# Reshaping a minibinder for a putative restriction endonuclease

The target, a putative restriction endonuclease domain-containing protein from Actinomycetes, possibly one domain of it: MTPSTAAHAQMTLTDFETLARRAPETVTLEFVNGKLGVKPLPDQRHGAIVMWLLRQCMQQRPELALYPEQGLKVESYRTGRARADGALAPYDHYAAQEGEWADPAGTLMVVEVTSFDPDADQRDRDEKRAAYAQADIPVYLLVDRDQDMLTVHSDPQDGMYRQTVSYAYGEAVTLPAPVRITLDTEKLKDYAN

The starting 63-residue minibinder: GEEELKEIEEFEKLLKKVRKKLKKNLEKTPGISEEEIEDILEEYDDFMKEPLDYAYEALRKRQ

Structure prediction before any mutation:
Amino acid sequence: MTPSTAAHAQMTLTDFETLARRAPETVTLEFVNGKLGVKPLPDQRHGAIVMWLLRQCMQQRPELALYPEQGLKVESYRTGRARADGALAPYDHYAAQEGEWADPAGTLMVVEVTSFDPDADQRDRDEKRAAYAQADIPVYLLVDRDQDMLTVHSDPQDGMYRQTVSYAYGEAVTLPAPVRITLDTEKLKDYAN
Amino acid sequence: GEEELKEIEEFEKLLKKVRKKLKKNLEKTPGISEEEIEDILEEYDDFMKEPLDYAYEALRKRQ
């Protein structure tokens, strides 16, 4: 797995974090695989999906919290910066940490909810998935609004999730240990096109 | 308004400063070709084009 271009980051982490802090409110920045990226703005249904997930997680595991818009240090050497649509961790887990970008240890699951972005690139999605696996985050949930599917990635080993299970909207979704939540996804059909 | 425009312009200035640092650091890196440097800089420039255009356009429409 050798990079096809130079192995150097586009900028230092210090410069990235300064850019991210000073970006206009409409611009959310990430830094994955040494590249600056821009997250699309969420629409109303994107927010509804995150709230739906938050409610189910907290009802079943009230000792946990789903933190929306959570910045995380990712990748093997923690040189990446990803802003997850949701991060599931113990209540108050991130409060002891300083800054906008938390250490991923103790995070049980990260969630990404797709946006309808005509410039979306599957390579960016693949790289973000790898960054989460390299951070040893046990579960990665993708809510794929383009296909009306959920994909659960788990068992991170050597920078890759070794288990992948996909579900259509309406199917019950089992989020494995350490999450141990079963999602009722029928409601997601209300947010589909 | 005028304050949001200044924020976007200051962000653009910061992007340009970071670009200069990036180019300088790439030029000092052993084993990197000029073509690889140009590819990395082009990718950097491309990431910000549409969101900045959107931010400016949103501001223009509010006038």
């Amino acid at each position: 797995m050798t990079p096809s271009t130079a192995a150097h980051a586009q900028m230092t982490l210090t410069d990235f974090e300064t850019l991210a802090r000073r970006a206009p409110e409409t611009v959310t920045l990430e830094f994955v695989n040494g590249k600056l990226g821009v997250k699309p703005l969420p629409d109303q249904r994107h927010g509804a999906i995150v709230m739906w997930l938050l409610r189910q997680c907290m009802q079943q595991r009230p000792e946990l919290a789903l933190y929306p818009e959570q910045g995380l240090k990712v990748e093997s050497y923690r040189t990446g910066r990803a802003r997850a649509d949701g991060a599931l961790a113990p209540y108050d887990h991130y409060a002891a940490q300083e800054g906008e970008w938390a250490d991923p240890a103790g995070t049980l699951m990260v969630v990404e909810v797709t946006s309808f972005d005509p410039d979306a690139d599957q390579r960016d999605r693949d790289e973000k998935r790898a960054a989460y696996a390299q951070a040893d985050i046990p579960v990665y949930l993708l809510v794929d609004r383009d296909q009306d599917m959920l994909t659960v990635h788990s068992d991170p080993q050597d920078g890759m999730y070794r288990q992948t299970v996909s579900y259509a909207y309406g199917e019950a979704v089992t989020l494995p240990a350490p999450v141990r939540i079963t999602l009722d996804t029928e409601k997601l059909k209300d947010y589909a096109n | 308004g005028e304050e949001e425009l200044k924020e976007i312009e200051e962000f653009e200035k910061l992007l340009k400063k970071v670009r200069k640092k990036l180019k300088k650091n790439l030029e000092k890196t052993p084993g990197i070709s000029e073509e690889e440097i140009e590819d990395i800089l082009e990718e950097y420039d491309d990431f910000m084009k549409e969101p900045l255009d959107y931010a400016y356009e949103a501001l223009r429409k509010r006038q």

The binder's first helix lay along a helical stretch of the target, meeting Asp15, Leu19 and Arg22, with Ala23 and Pro24 just beyond. Its second helix crossed the target's strand residues Leu29, Leu36 and Val38 and approached Asp119.

All structures and binding outcomes here are computer predictions, not measurements. Each design was built from, and compared with, the best one so far, called the reference.

## Leu22 to Tyr

Leu22 to Tyr yielded a binder predicted to be tighter, and became the reference. The leucine had touched the target's Gln10, while the larger ring also reached Met11. That extra packing may have helped, although the whole binder shifted too, gaining and losing contacts elsewhere.

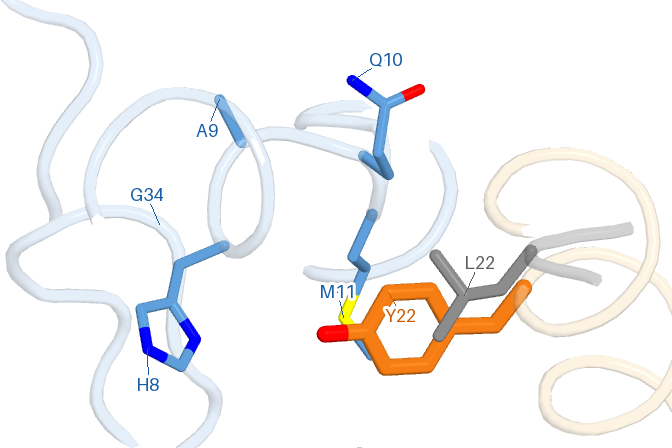
Leu22 to Tyr near the target's Gln10 and Met11, with the old side chain gray, the new one orange and target residues blue. These views use one predicted model apiece and draw its polar contacts as dashes; the text counts only contacts that most of the models share.

## Lys21 to Arg and Phe47 to Gln

This pair was predicted to leave the binder better able to bind, and both replacements were kept. Arginine preserved lysine's salt bridge with the target's Asp15. Glutamine rested on the target's Val38, as phenylalanine had, and its amide added a hydrogen bond to the backbone of Leu36. Neither replacement can be credited alone.

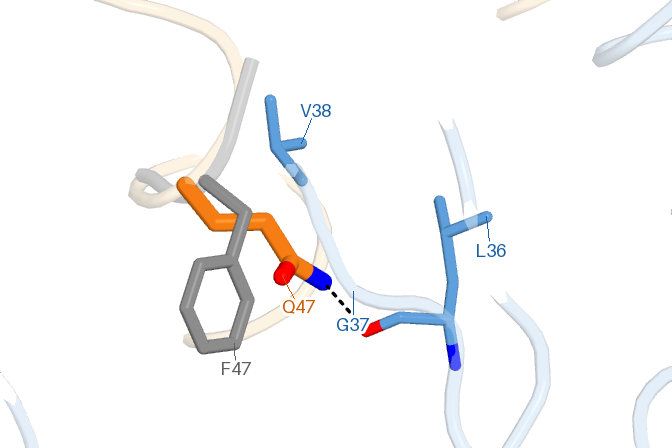
Phe47 to Gln beside the target's Leu36, Gly37 and Val38.

## Phe11 to Gly

For predicted binding, Phe11 to Gly was inferior to the reference. The ring had covered the target's Leu19, Arg22, Ala23 and Pro24. Glycine only grazed Leu19 and Arg22, and the binder docked differently, probably because nothing made up for the lost packing.

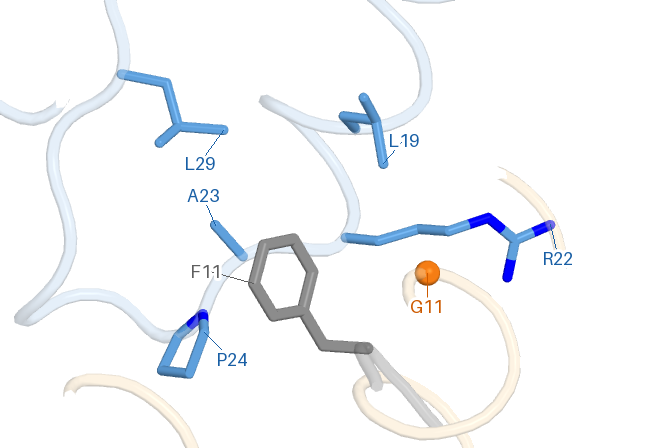
Phe11 to Gly with the target's Leu19, Arg22, Ala23, Pro24 and Leu29.

## Arg21 to Asn

Arg21 to Asn gave a binder computed to match the reference, which stayed in place. A hydrogen bond to the target's Asp15 replaced the salt bridge, suggesting that a neutral polar partner could serve this carboxylate as well as a charged one.

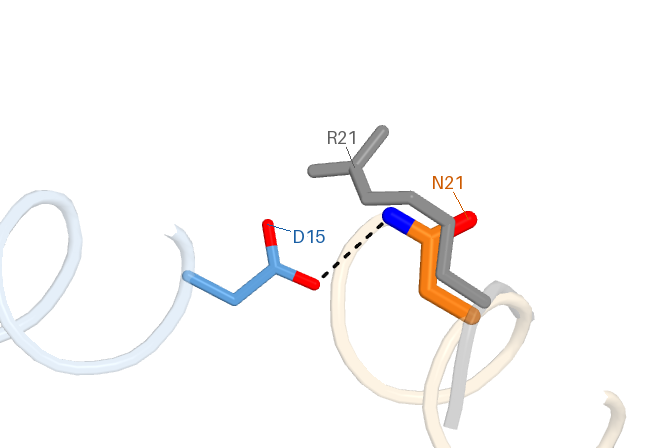
Arg21 to Asn opposite the target's Asp15.

## Leu26 to Gly

The Leu26 to Gly variant was expected to be far less able to bind. Leucine had packed against the target's Ala9, but with glycine no reliable docking emerged. That small contact hardly explains so large a loss. Glycine's flexibility may also have destabilized the binder's first helix.

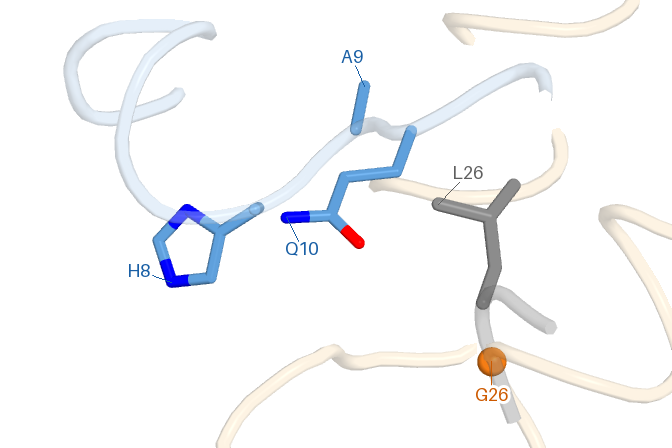
Leu26 to Gly, overlaid on the earlier pose, near the target's His8, Ala9 and Gln10.

## Phe11 to Ile and Leu26 to Trp

In predicted binding, this combination fell far below the reference. It altered both the ring over the target's Leu19 and Pro24 and the leucine against Ala9, and left no trustworthy pose. Both newcomers were hydrophobic, so greasiness alone was apparently not enough, though either could have caused the loss.

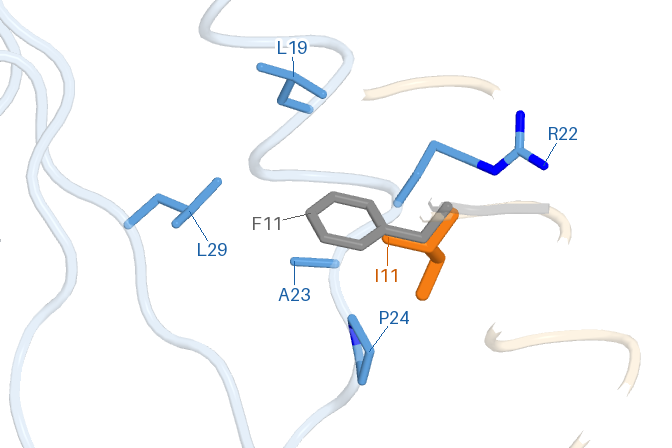
Phe11 to Ile, overlaid on the earlier pose, among the target's Leu19, Arg22, Ala23, Pro24 and Leu29.

## Phe11 to Met

Phe11 to Met produced a looser predicted binder. Of the ring's target partners, methionine kept only Ala23. The binder shifted and found new contacts with the target's Pro24 and Gln10, but its Leu14, Val18 and Tyr22 each lost packing. A flexible chain seemed a poor stand-in for the broad ring.

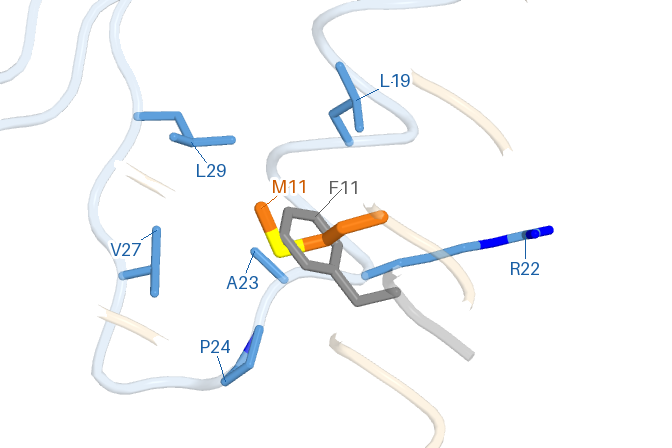
Phe11 to Met with the target's Leu19, Ala23, Pro24 and neighbors.

## Arg21 to Glu and Leu26 to Glu

These replacements were predicted to leave the binder much less able to bind, with no dependable pose. Position 21 had formed a salt bridge with the target's Asp15, which glutamate would be expected to repel. Position 26 put a charge where leucine had met the target's nonpolar Ala9. Either or both could have been responsible.

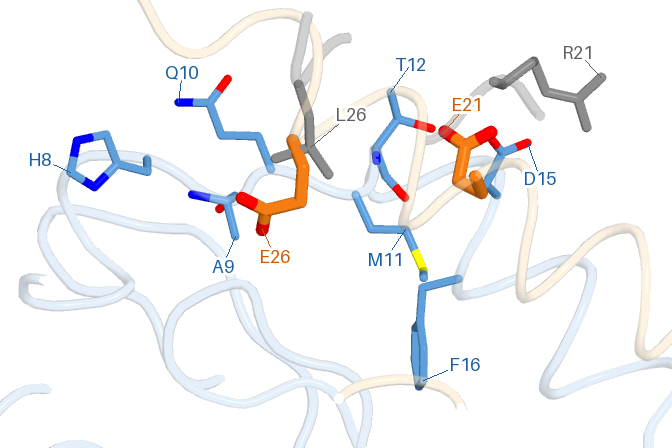
Arg21 to Glu and Leu26 to Glu, overlaid on the earlier pose, near the target's Ala9 and Asp15.

## Leu15 to Arg

As modelled, Leu15 to Arg bound less well than the reference. Leucine had packed against the target's Leu19, whereas arginine scarcely reached it. The pose shifted, and the binder's Met48 lost the target's Val38. A charged side chain presumably suited this hydrophobic spot poorly.

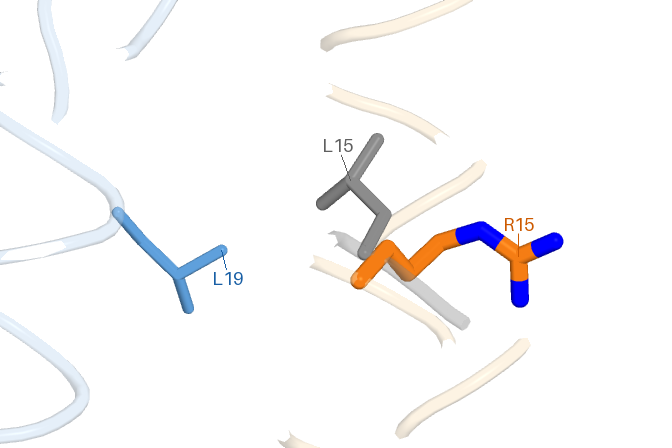
Leu15 to Arg beside the target's Leu19.

## Phe11 to Asn

Phe11 to Asn yielded predicted binding equivalent to the reference, and was not kept. Asparagine gave up the target's Ala23 and Pro24, but still touched Leu19 and Arg22 and hydrogen-bonded to Leu19's backbone. In the shifted pose, the binder's Glu7 formed a salt bridge with the target's Arg22. These polar contacts may have offset the lost packing in a way glycine and methionine could not.

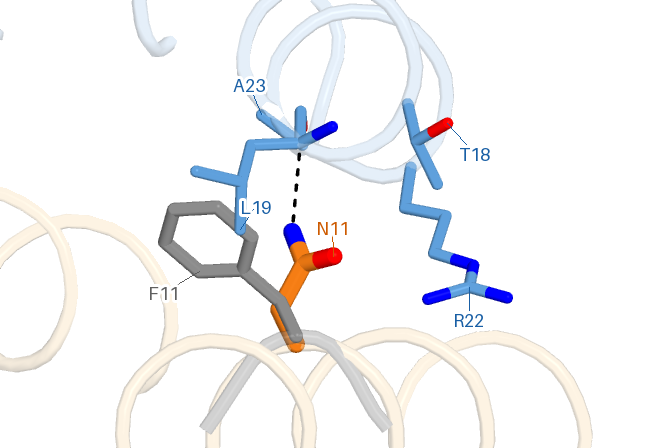
Phe11 to Asn, with the old binder overlaid on the new pose, near the target's Thr18, Leu19, Arg22 and Ala23.

## Arg21 to His

The Arg21 to His variant was predicted to be about as able to bind, so arginine stayed. Histidine leaned on the target's Asp15 without a salt bridge, and the binder's Thr29 gained a hydrogen bond to the backbone of the target's His8. Again, the salt bridge looked dispensable.

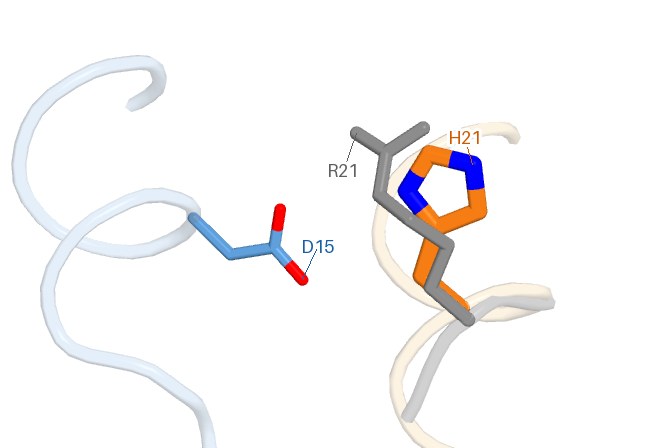
Arg21 to His facing the target's Asp15.

## Ala55 to His

In computed binding, Ala55 to His was inferior to the reference. Alanine had just brushed the target's Thr26. Histidine packed against Thr26 and Pro24 and hydrogen-bonded to Thr26, while the binder's Ile8 lost Pro24. The added contacts do not explain the decline, though crowding of this target loop might.

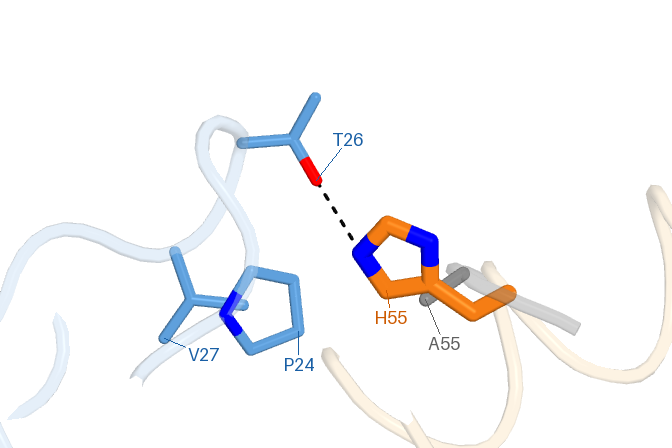
Ala55 to His by the target's Pro24, Thr26 and Val27.

## Phe11 to His and Gln47 to Phe

Together, these gave a far looser predicted binder that could not be placed with confidence. Histidine put a smaller, more polar ring where phenylalanine had covered the target's Leu19 and Pro24. Phenylalanine at 47 could not make glutamine's hydrogen bond to the target's Leu36 backbone. Earlier references had tolerated Phe47, but the blame cannot be divided.

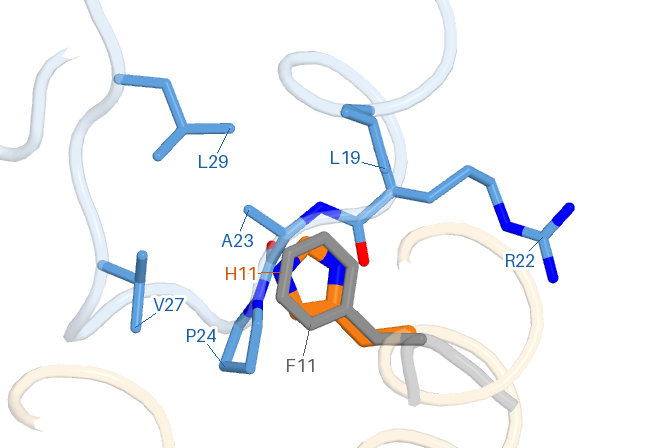
Phe11 to His, overlaid on the earlier pose, with the target's Leu19, Ala23, Pro24 and neighbors.

## Pro51 to Ala

Pro51 to Ala was predicted to leave the binder better able to bind, and became the reference. Both residues packed against the target's Val38, but alanine restored a backbone NH and may have let the second helix settle more favorably. The binder's Phe11 traded the target's Arg22 for hydrophobic Val27 and Leu29, and its Glu7 replaced Ile8 against Pro24. The gain came even though the binder's Gln47 lost its backbone hydrogen bond.

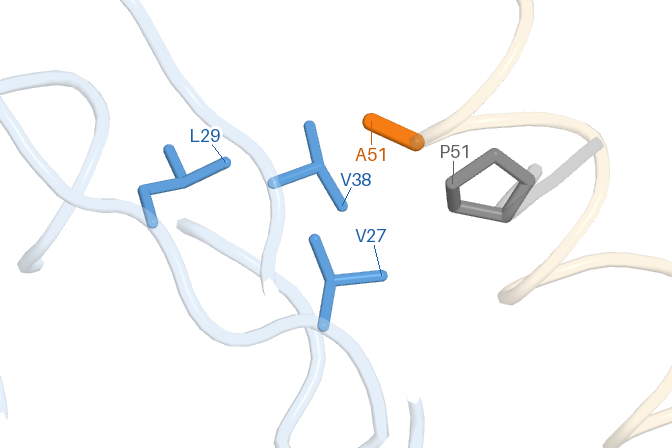
Pro51 to Ala near the target's Val27, Leu29 and Val38.

## Tyr22 to His

For predicted binding, Tyr22 to His was on par with the reference, and tyrosine remained. Histidine lost the target's Gln10 but kept Met11. Since the original leucine had reached only Gln10, contact with Met11 was probably the more useful one.

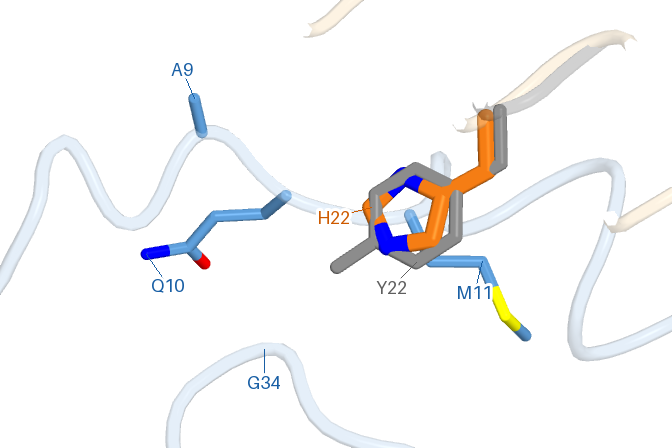
Tyr22 to His beside the target's Ala9, Gln10, Met11 and Gly34.

## Arg21 to His and Glu50 to Thr

This pair yielded a binder computed to equal the reference, and was not carried forward. Histidine swapped the salt bridge to the target's Asp15 for a hydrogen bond. Threonine removed a negative charge near the target's Asp117 and Asp119 and touched Val38, while the binder's Phe11 lost Val27. Relieving the repulsion brought no net gain in this combination.

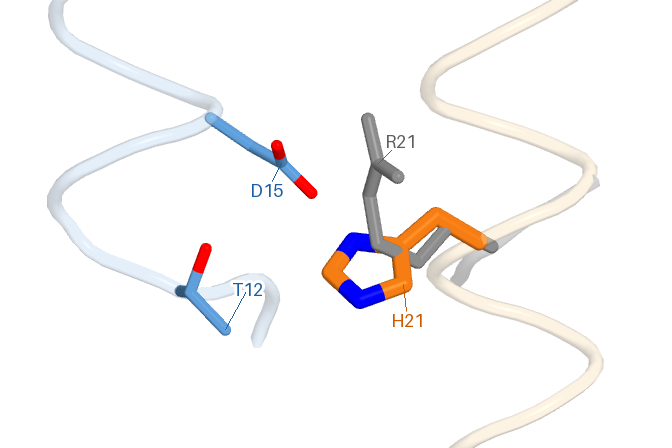
Arg21 to His near the target's Thr12 and Asp15.

## Glu50 to Lys and Tyr54 to Ile

These replacements were predicted to leave the binder better able to bind, and both were kept. Where glutamate had faced like charges, lysine formed salt bridges with the target's Asp117 and Asp119 and packed against Val38. Isoleucine exchanged tyrosine's target partners, Val38 and Pro40, for Thr26, Val27 and Leu41. The binder's Gln47 also gained a hydrogen bond to the target's Asp119. Charge matching and repacking were both plausible contributors, but were not tested separately.

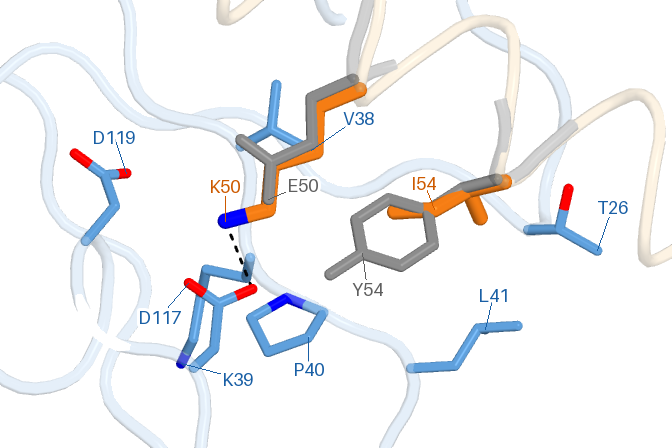
Glu50 to Lys and Tyr54 to Ile with the target's Thr26, Val38, Leu41, Asp117 and Asp119.

## What this target wants from a binder

That last design was the best overall, with a confidently modelled interface and predicted binding far better than the start's. It carried Arg21, Tyr22, Gln47, Lys50, Ala51 and Ile54.

Its sequence: GEEELKEIEEFEKLLKKVRKRYKKNLEKTPGISEEEIEDILEEYDDQMKKALDIAYEALRKRQ

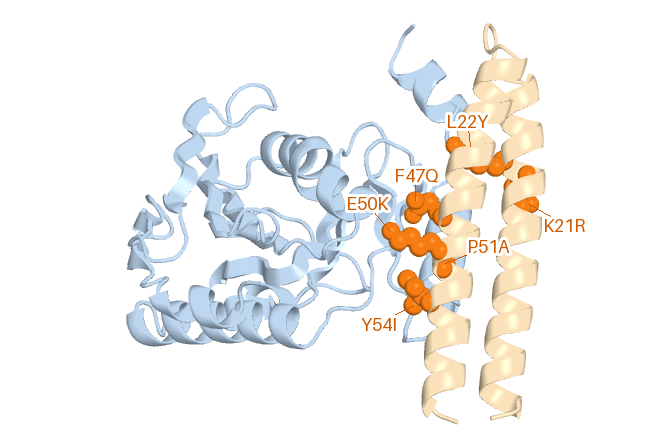
The final complex, with the target pale blue, the binder pale orange and side chains that differ from the start as orange spheres.

On the binder's first helix, the predictions favor a hydrophobic face, with Phe11, Leu14, Leu15 and Val18 surrounding the target's Leu19. Of the alternatives at 11, only asparagine held level, using polar contacts. They also favor tyrosine or histidine at 22 against the target's Met11, and leucine at 26 against Ala9. Position 21 accepts arginine, asparagine or histidine opposite the target's Asp15.

On the second helix, they favor alanine over proline at 51, against the target's Val38, and a small residue at 55. With the caveat that each arrived in a pair, they also favor glutamine at 47 for hydrogen bonding to the target's strand, lysine at 50 facing Asp117 and Asp119, and isoleucine at 54 against Val27 and Leu41.

The predictions argue against glycine at 11 or 26, methionine at 11, arginine at 15 and histidine at 55, and, more tentatively, against acidic residues facing the target's aspartates.